Side-chain replacements in an antibody Fv directed at a Dabb family protein from Cytophagales

Target, whose residues appear without a prefix: MKKNLTLWVVLILTAGFANAQSTTPTRLLRHIVLLTFKEGAPASGIKEVDDSFRNLSVKLKQVKAYETGTVLAEGQSKTITHVYTLGFTSEQDLAGYGASPEHQQHIKIGVSIIERGQAIDYWTTTDPAPSKH

Starting Fv, with heavy (HC) and light (LC) chains each numbered sequentially: VH: EVQLVESGGGLVKPGGSLKLSCAASGFTFSEHYMSWVRQSPEKRLEWVAEVRLSGDRKYYPDTLTGRFTISRDNAKNTLYLEMTSLRSEDTAMYYCASTKNGLDYWGQGTLVTVSA VL: DIVMTQSPSSLAVSVGEKVTMSCRSSQSVRPENQIFDGLAWFQQKPGQSPKMLIYWASFRASGVPDRFTGSGSGTDFTLTISSVQAEDLAVYYCKQSNNGHTFGGGTKLEIK

A model of the two together, with the target as the first chain:
Amino acid sequence: MKKNLTLWVVLILTAGFANAQSTTPTRLLRHIVLLTFKEGAPASGIKEVDDSFRNLSVKLKQVKAYETGTVLAEGQSKTITHVYTLGFTSEQDLAGYGASPEHQQHIKIGVSIIERGQAIDYWTTTDPAPSKH
Amino acid sequence: EVQLVESGGGLVKPGGSLKLSCAASGFTFSEHYMSWVRQSPEKRLEWVAEVRLSGDRKYYPDTLTGRFTISRDNAKNTLYLEMTSLRSEDTAMYYCASTKNGLDYWGQGTLVTVSA
Amino acid sequence: DIVMTQSPSSLAVSVGEKVTMSCRSSQSVRPENQIFDGLAWFQQKPGQSPKMLIYWASFRASGVPDRFTGSGSGTDFTLTISSVQAEDLAVYYCKQSNNGHTFGGGTKLEIK
């Protein structure tokens, strides 16, 4: 488990005077992974990585939201970057995701075709609609 | 079987030039990043250059001046290193290398000696 | 420039012993928000060219035996050989790839 993602952001849910609706707004802990693949990475290998993230999002109940996409090309870039956005409801669930046996198998998939990787964690600052159900 | 075979090394006087070649076989050369790495007589390893798949993007350590040029010919499965204004500290075994994170390939090296 | 410092410079062990060796970088080889430590380990046996053992600090290269383990993050990294074999006689180098490529000075492993 190599994620050192909570050091930057202590998003304290302020229980300010937003509104008194029937529920407190649900905040999501977003875990965003950007993977840049090597030049010429085979499409089948990239798909394998995509499928692996999707399988995790289905298998692990801690994952409350999931979406993915391809970063729009910039200039003369010859590499492809995919974004994988996961949602959690607590830091404990994110840590449990990272420590899970399923995640340990997942992190081995495609490492040979990856040029670099970046992860960003943050608590939403507005009342997001949960996207995965 | 994967092979990388370097050639073009030899004895050269300071200020001279050499062009090294590396013939590749046993893998799809055009799909690999290629590099030159040298090893001094004191056994210190130093990365010298890297070139990406098409040959259009080339990278060199900040400490090297513009004396070395890496290039590749994907039609001939050959990597090159052109060295100019050679100095005694350029004396080394020069390795051709291909590194994918899960695999790496290295040649046997070609010796360059820069001496008066 | 990132300086890579390896220790010890040499050591000698018996077959079957556990060996650890250290690599320290002068700057982090995993910048903020990066997933991977740009750190690799290479083995160079006598008379041979280098061979990659470990990449991204902890992933074994293809065909590398399980007895080789890389660990650490940021600036401090360790290569461990859990049960040394006679064929492990070599010089071991670490390399950073976060900003260019820089090798350490090597650790020479001898077999008693």
């Amino acid at each position: 488990m190599k994620k050192n993602l909570t050091l930057w952001v202590v998003l304290i849910l302020t229980a300010g005077f937003a509104n008194a609706q029937s529920t407190t707004p649900t905040r999501l802990l977003r875990h965003i992974v950007l993977l840049t693949f090597k030049e010429g990475a085979p499409a089948s290998g990239i798909k394998e990585v995509d499928d692996s993230f999707r399988n995790l999002s289905v298998k692990l109940k801690q994952v409350k939201a999931y979406e993915t996409g391809t970063v729009l090309a910039e200039g003369q870039s010859k590499t492809i970057t995919h974004v994988y956005t996961l949602g959690f409801t607590s830091e404990q669930d994110l840590a449990g995701y990272g420590a899970s046996p399923e995640h340990q198998q997942h992190i081995k998939i495609g490492v040979s075709i990856i040029e670099r990787g970046q992860a960003i964690d943050y608590w939403t600052t507005t009342d997001p609609a949960p996207s995965k159900h | 079987e994967v092979q990388l075979v370097e050639s073009g090394g030899g004895l050269v006087k300071p200020g001279g030039s050499l062009k090294l070649s590396c013939a590749a076989s046993g893998f799809t050369f055009s799909e690999h990043y290629m590099s030159w790495v040298r090893q001094s007589p004191e056994k210190r390893l130093e990365w010298v250059a890297e070139v990406r798949l098409s040959g259009d993007r080339k990278y060199y350590p900040d400490t090297l001046t513009g004396r070395f040029t890496i290039s590749r010919d994907n039609a001939k499965n050959t990597l090159y290193l052109e060295m100019t204004s050679l100095r005694s500290e350029d004396t080394a075994m020069y390795y051709c290398a291909s590194t994918k994170n899960g695999l790496d390939y290295w040649g046997q090296g070609t010796l360059v000696t820069v001496s008066a | 420039d990132i300086v890579m410092t390896q220790s010890p410079s040499s050591l000698a062990v018996s077959v079957g012993e556990k060996v650890t060796m250290s690599c320290r970088s002068s700057q982090s080889v995993r910048p903020e928000n990066q997933i991977f430590d740009g750190l690799a380990w290479f083995q160079q046996k006598p008379g041979q060219s280098p061979k990659m053992l470990i990449y991204w600090a902890s992933f074994r290269a293809s065909g590398v035996p399980d007895r080789f383990t890389g660990s650490g993050s940021g600036t401090d990294f360790t290569l461990t050989i859990s049960s040394v074999q006679a064929e492990d006689l070599a010089v071991y180098y670490c390399k950073q790839s976060n900003n260019g490529h820089t090798f350490g000075g090597g650790t020479k492993l001898e077999i008693k």

No experiment stands behind the structures or binding outcomes described here; all are computed predictions.

1. The first step changed HC Arg52 to Lys, HC Thr99 to Val and LC Phe36 to Tyr. HC Arg52 had formed a salt bridge with the target's Glu115 and rested against Glu39, HC Thr99 had grazed Lys38, and LC Phe36 had packed against Ile114, Arg116 and Gly117. The predicted verdict was greatly reduced binding, and the starting design remained the parent. No reliable complex emerged. Lysine keeps arginine's charge but has less reach, so it may have served Glu115 poorly.

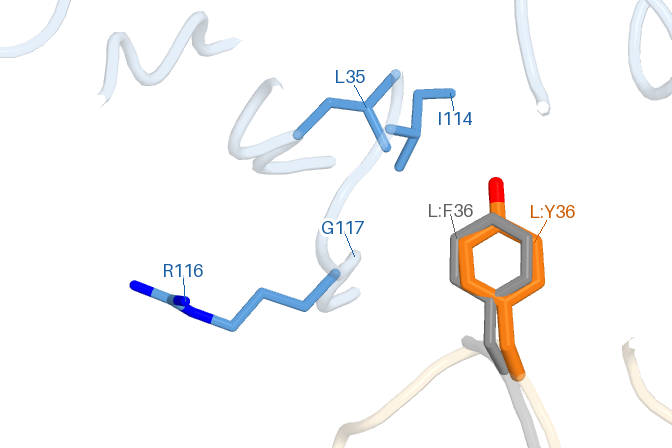
LC Phe36 to Tyr beside Ile114, Arg116 and Gly117, with the old side chain gray, the new one orange and target residues blue. Throughout, dashed lines are the polar contacts of just the one model drawn; only those that persist from model to model count as bonds in the text.

2. Next came HC Tyr33 to Leu, HC Asp56 to Pro and LC Phe59 to Thr. HC Tyr33 had lain against Glu39, hydrogen-bonding to its backbone and to Glu115. HC Asp56 had paired with Lys78, and LC Phe59 had covered Val111. Modelled against the target, the variant showed a large loss in affinity. It could not be placed with confidence, perhaps because leucine and proline cannot supply the polar contacts of their predecessors.

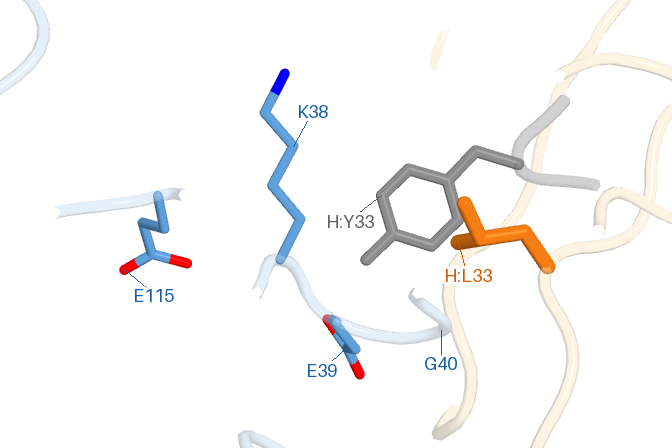
HC Tyr33 to Leu, with Lys38, Glu39, Gly40 and Glu115.

3. This step changed HC Tyr33 to Asn, HC Asn101 to Asp and LC Gln34 to Trp. HC Tyr33 had linked Glu39 and Glu115, HC Asn101 had touched Ser112 and hydrogen-bonded to the backbone of Val111 and Ile114, and LC Gln34 had brushed Arg116 to Gln118. With these replacements, affinity was expected to fall steeply. The binding mode was unresolved. Asparagine lacks tyrosine's reach and aspartate lacks asparagine's hydrogen-bond donor, and either could have mattered.

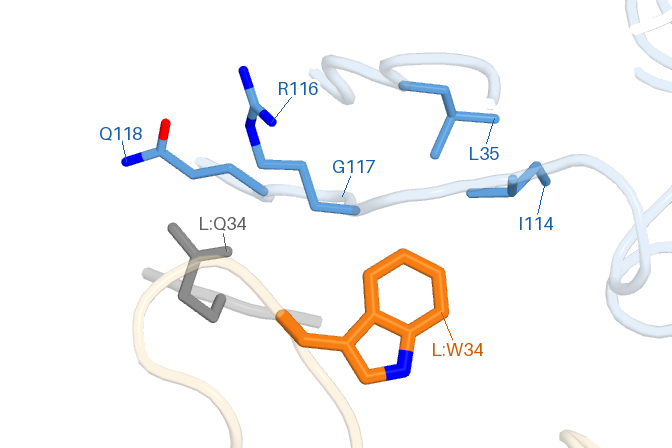
LC Gln34 to Trp, with Arg116, Gly117 and Gln118.

4. HC Gly55 to Asp, LC Glu32 to Lys and LC Gln34 to Glu followed. Only LC Gln34 had met the target, lightly, along Arg116 to Gln118. Predicted affinity stayed about the same, and the parent was retained. LC Glu34 formed a salt bridge with Arg116, while the other two new residues made no lasting contact. Losses elsewhere may have offset that gain: HC Ser54 and HC Asp56 released Lys78, and LC Phe36 left Ile114.

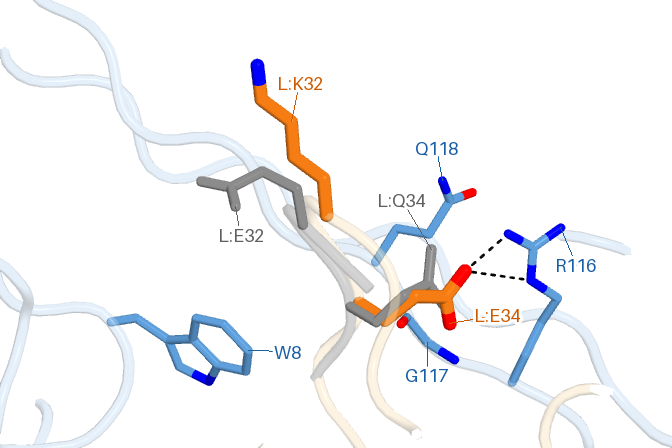
LC Gln34 to Glu and LC Glu32 to Lys, with Arg116, Gly117 and Gln118.

5. HC Arg57 to Asn was paired with LC Phe36 to Tyr. The arginine had skimmed Glu39, and the phenylalanine had rested on Ile114, Arg116 and Gly117. The computed verdict was much weaker binding, with no dependable pose. LC Tyr36 also featured in step 1, suggesting that its hydroxyl fitted this snug site badly, although it was never tested alone.

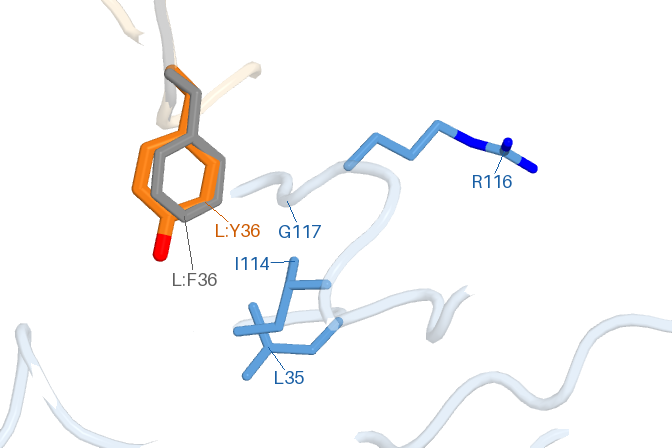
LC Phe36 to Tyr, with Leu35, Ile114, Arg116 and Gly117.

6. The replacements were HC Leu53 to Phe, LC Arg30 to Leu and LC Tyr55 to Ile. HC Leu53 had held Glu39 through packing and a backbone hydrogen bond, LC Tyr55 had leaned on Val111, and LC Arg30 had no regular partner. The variant showed a severe loss in predicted affinity. Its position on the target was uncertain, leaving crowding at Glu39 and poorer coverage of Val111 as possibilities only.

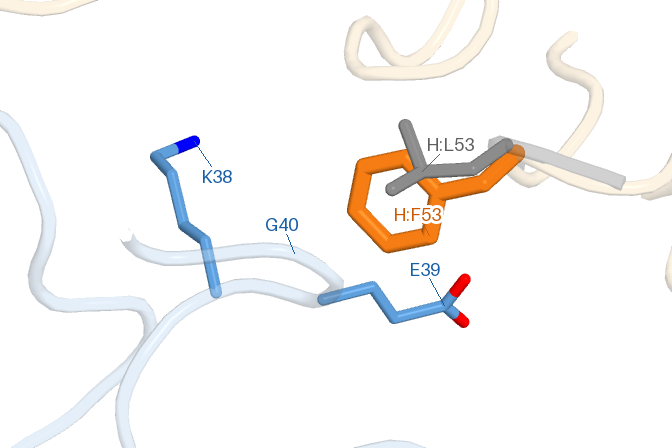
HC Leu53 to Phe, overlaid on the parent's pose, with Lys38, Glu39 and Gly40.

7. This step combined HC Asn101 to Phe with LC Gln34 to Glu. The asparagine had contacted Ser112 and bonded to the backbone of Val111 and Ile114, while the glutamine had brushed Arg116 to Gln118. With this pair, affinity was expected to rise, and the variant became the parent. HC Phe101, in the third heavy-chain binding loop, gave up the hydrogen bonds and packed against Lys38, Ser112 and Ile114. LC Glu34 still made only glancing contact. Burial of the ring, partly against lysine's hydrocarbon stem, seemed the likelier cause, though the replacements were not separated.

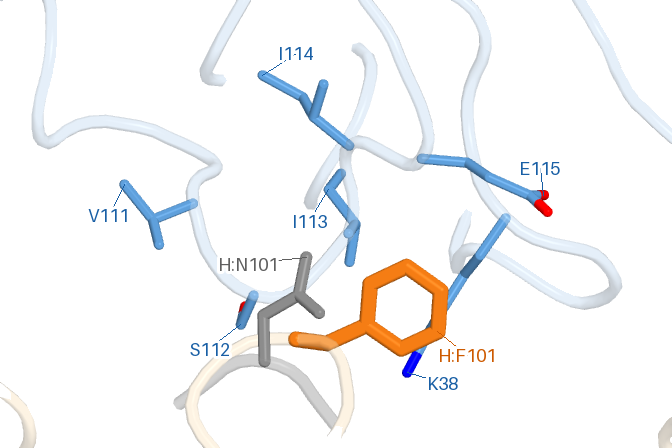
HC Asn101 to Phe, with Lys38 and the stretch from Val111 to Glu115.

8. HC Phe101 to Ile, LC Arg30 to Trp and LC Asn33 to Asp came next. HC Phe101 had packed on Lys38, Ser112 and Ile114, LC Asn33 had made a backbone-to-backbone hydrogen bond with Ala119, and LC Arg30 had no steady contact. Predicted affinity dropped sharply, and no credible complex was obtained. Branched isoleucine may have been a poor substitute for a flat ring, but the other replacements could equally have contributed.

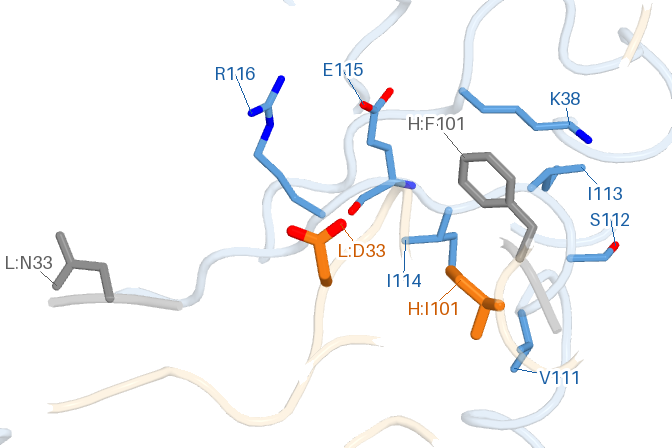
HC Phe101 to Ile and LC Asn33 to Asp, overlaid on the parent's pose, with Lys38 and Val111 to Arg116.

9. This step changed HC Lys100 to Arg, LC Val29 to Leu and LC Pro31 to Arg, all loop residues without a stable target contact. The predicted verdict was improved binding, and all three passed into the new parent. None of the new side chains engaged the target steadily, but LC Phe36 gained packing on Val111. A change in loop shape was possible; the contacts did not establish the cause.

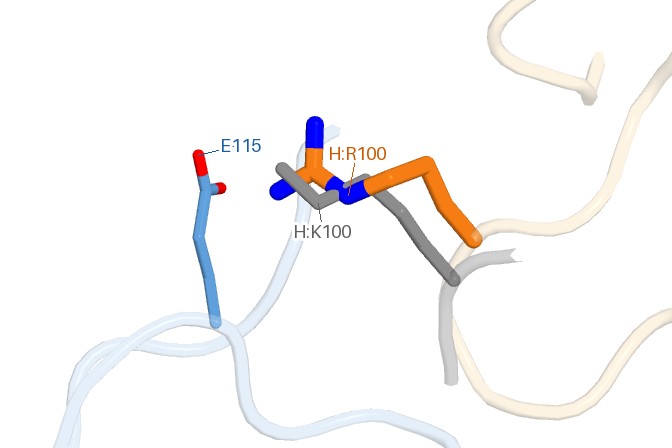
HC Lys100 to Arg, with Glu115.

10. The replacements were HC Arg52 to Asn, HC Phe101 to Gln and LC Phe59 to Ile. HC Arg52 had engaged Glu115 and Glu39, HC Phe101 had lain against Lys38 and Ser112, and LC Phe59 against Val111. The variant suffered a large loss in modelled affinity. All three new residues merely grazed the target, and the salt bridge to Glu115 disappeared. HC Tyr33 also lost its bonds to Glu115 and the Glu39 backbone, though it found another to Glu39. Leaving Glu115 without these partners was probably costly.

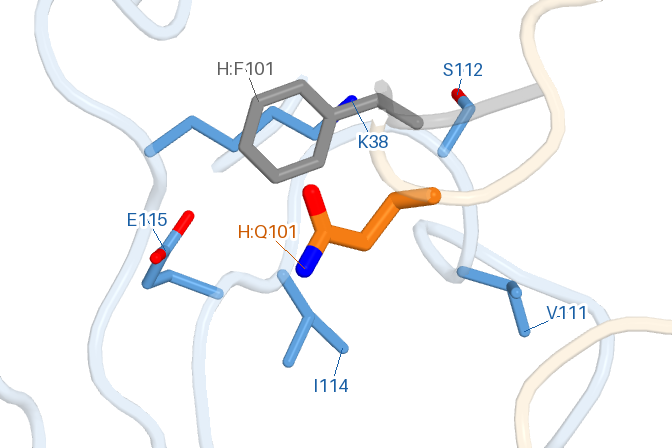
HC Phe101 to Gln, with Lys38, Val111, Ser112, Ile114 and Glu115.

11. HC Leu53 to Asn, HC Phe101 to Ser and LC Phe59 to Val were tried together. The old side chains had packed on Glu39, on Lys38 and Ser112, and on Val111, respectively. With these replacements, affinity was expected to fall a long way. The pose shifted: HC Asn53 hydrogen-bonded to Glu39, the HC Ser101 backbone bonded to Lys38, and LC Val59 still met Val111, but HC Tyr33 lost both Glu39 and Glu115. The new bonds apparently could not repay the lost packing and tyrosine contacts.

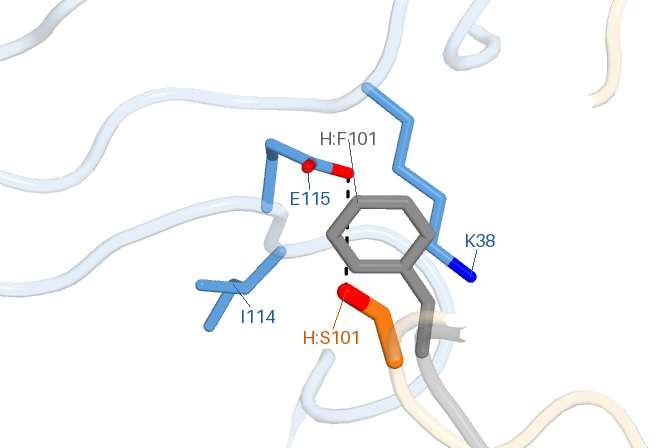
HC Phe101 to Ser, with the parent overlaid on the new pose, beside Lys38, Ile114 and Glu115.

12. This step changed HC Tyr33 to Asn, HC Leu53 to Ser and LC Tyr55 to Leu. Both HC residues had packed on Glu39, with HC Tyr33 also bonding to its backbone and to Glu115, while LC Tyr55 had touched Val111. Predicted affinity went down. The smaller HC side chains scarcely reached Glu39, and LC Phe36 left Val111. However, LC Leu55 packed on Val111 and Ser112, and new hydrogen bonds joined HC Ser54 to Glu39, HC Arg100 to Lys38 and LC Trp56 to Val111, perhaps limiting the damage.

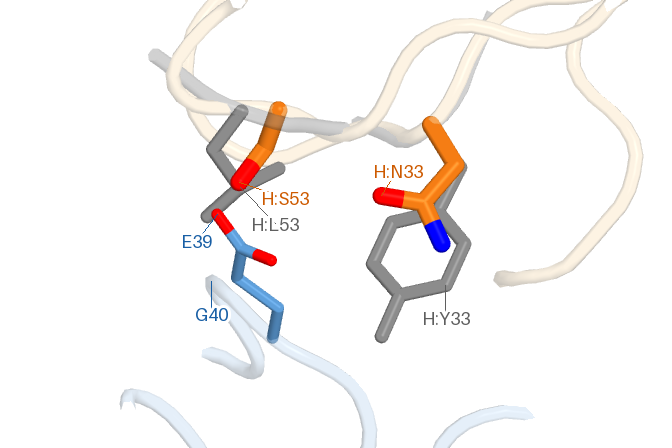
HC Tyr33 to Asn and HC Leu53 to Ser, with the parent overlaid on the new pose, beside Glu39 and Gly40.

13. LC Glu34 to Gln, LC Ile35 to Gln and LC Phe59 to Val followed. LC Glu34 had rested on Arg116 and LC Phe59 on Val111. LC Ile35 had lain along the target strand from Gly117 to Ala119, pairing with the Gly117 backbone. The computed verdict was greatly reduced binding, without a trustworthy pose. Since the starting design had accommodated LC Gln34, suspicion fell more on the loss of nonpolar surface at the other two positions.

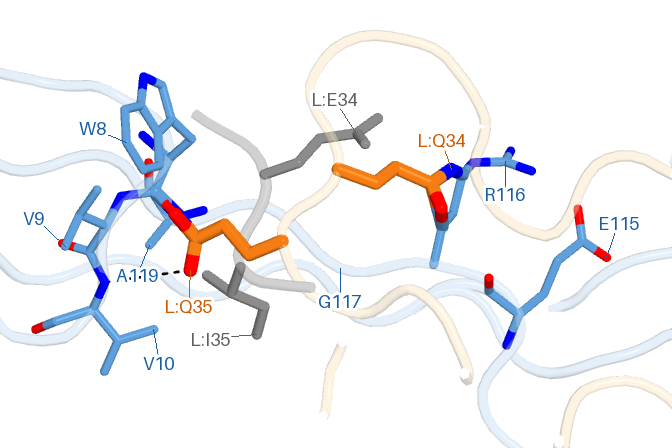
LC Ile35 to Gln and LC Glu34 to Gln, with Glu115, Arg116, Gly117 and Ala119.

14. The replacements were HC Tyr33 to Arg, HC Arg57 to Lys and LC Phe59 to Arg. HC Tyr33 had spanned Glu39 and Glu115, HC Arg57 had bonded to the Gln76 backbone, and LC Phe59 had covered Val111. The variant showed a heavy loss in predicted affinity and no well-defined complex. A positive charge near the two glutamates was apparently not enough, and arginine may have suited the nonpolar Val111 poorly.

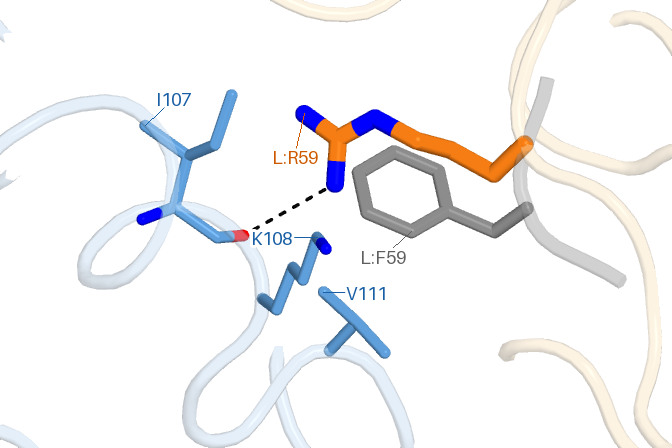
LC Phe59 to Arg, with Ile107, Lys108 and Val111.

15. This step changed LC Glu32 to Lys, LC Gly38 to Tyr and LC Ser97 to Tyr, none of which had touched the target consistently. With these replacements, affinity was expected to rise, and the variant became the parent. Of the three, only LC Tyr38 reached the target, brushing Glu115 and Arg116. LC Glu34 gained packing on Gly117 and LC Trp56 bonded to the Val111 backbone, although LC Arg31 drew close to the like-charged Arg116. The benefit may have been indirect, through better seating of the light chain.

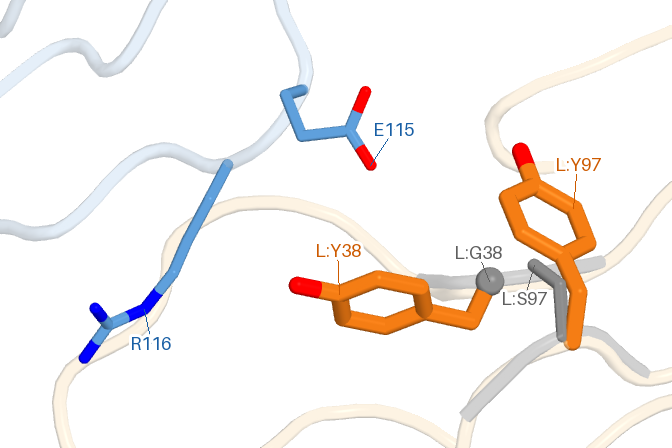
LC Gly38 to Tyr and LC Ser97 to Tyr, with the parent overlaid on the new pose, beside Glu115 and Arg116.

16. HC Tyr33 to Asp, HC Phe101 to Tyr and LC Tyr55 to Phe came next. HC Tyr33 had held Glu39 and Glu115, HC Phe101 had nestled among Lys38, Ala41, Pro42, Ser112 and Ile113, and LC Tyr55 had covered Val111 and Ser112. Predicted affinity went far down. Neither new HC residue kept a steady contact, LC Phe55 only grazed Val111, and the hydrogen bonds to Lys78 and Gln76 vanished. Aspartate was probably repelled by the glutamates, and an added hydroxyl may not have fitted around HC position 101.

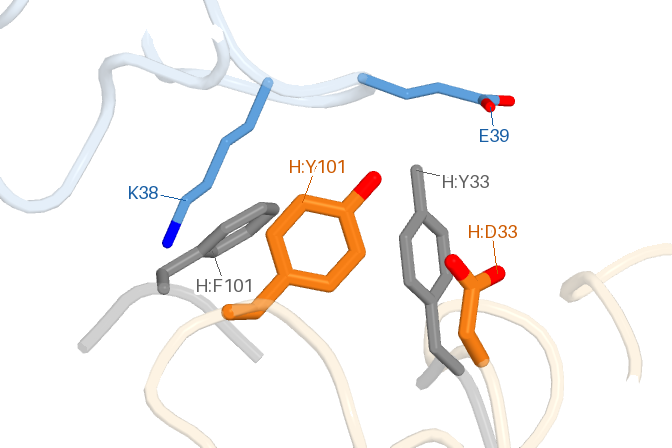
HC Phe101 to Tyr and HC Tyr33 to Asp, with the parent overlaid on the new pose, beside Lys38 and Glu39.

17. LC Ile35 to Tyr was paired with LC Trp56 to Ile. The isoleucine had packed on Gly117 and Ala119 and paired with the Gly117 backbone, while the tryptophan had lain on Glu115 and bonded to the Val111 backbone. The predicted verdict was much weaker binding. LC Tyr35 kept those strand contacts and added Val33 and Gln118, and neighboring residues gained contacts with Glu115 and Arg116. LC Ile56, however, only skimmed Val111. Loss of tryptophan's broad ring and hydrogen-bond donor was therefore the more plausible cause.

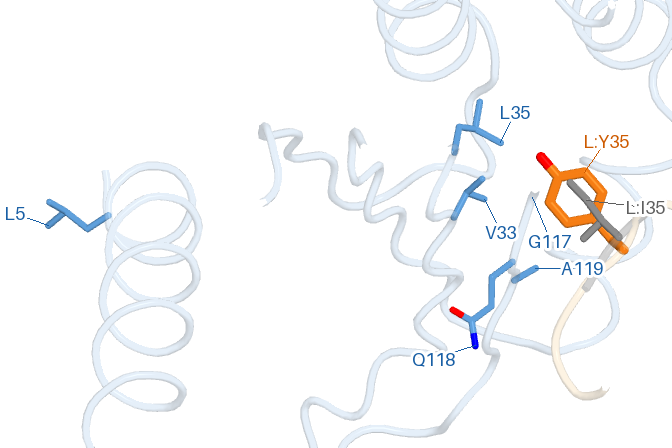
LC Ile35 to Tyr, with Val33, Gly117, Gln118 and Ala119.

The best design overall was the parent from step 15, which had a confidently modelled interface and was predicted to bind far better than the starting Fv. It carried HC Arg100 and HC Phe101, together with LC Leu29, LC Arg31, LC Lys32, LC Glu34, LC Tyr38 and LC Tyr97.

Final sequences: VH: EVQLVESGGGLVKPGGSLKLSCAASGFTFSEHYMSWVRQSPEKRLEWVAEVRLSGDRKYYPDTLTGRFTISRDNAKNTLYLEMTSLRSEDTAMYYCASTRFGLDYWGQGTLVTVSA VL: DIVMTQSPSSLAVSVGEKVTMSCRSSQSLRRKNEIFDYLAWFQQKPGQSPKMLIYWASFRASGVPDRFTGSGSGTDFTLTISSVQAEDLAVYYCKQYNNGHTFGGGTKLEIK

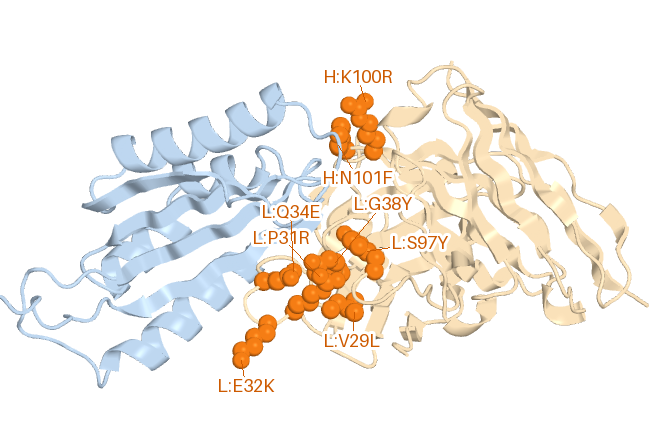
The whole final complex, with the target pale blue, the binder pale orange and side chains that differ from the start as orange spheres.

Because replacements always came in groups, the preferences at single positions remained inferences. On the heavy chain, the predictions favored long hydrogen-bond donors facing Glu39 and Glu115: HC Tyr33 and positively charged HC Arg52, with HC Leu53 packing alongside. HC Arg57 paired with Glu39 and reached Gln76, while polar HC Ser54 and acidic HC Asp56 held Lys78. HC position 101 did best with a nonpolar phenylalanine ring between the target loops bearing Lys38 and Ser112.

On the light chain, the predictions favored backbone pairing of LC Asn33 and nonpolar LC Ile35 with the Gly117 to Ala119 strand, with acidic LC Glu34 beside Arg116. Val111 was best served by an aromatic cluster of LC Phe36, LC Tyr55, LC Trp56 and LC Phe59. They disfavored variants that removed these rings or HC Tyr33, shortened HC Arg52, or added a hydroxyl to LC Phe36 or HC Phe101. Apart from the step that introduced HC Phe101, the predicted gains came from loop positions that had made no steady contact, with the established contact residues left intact.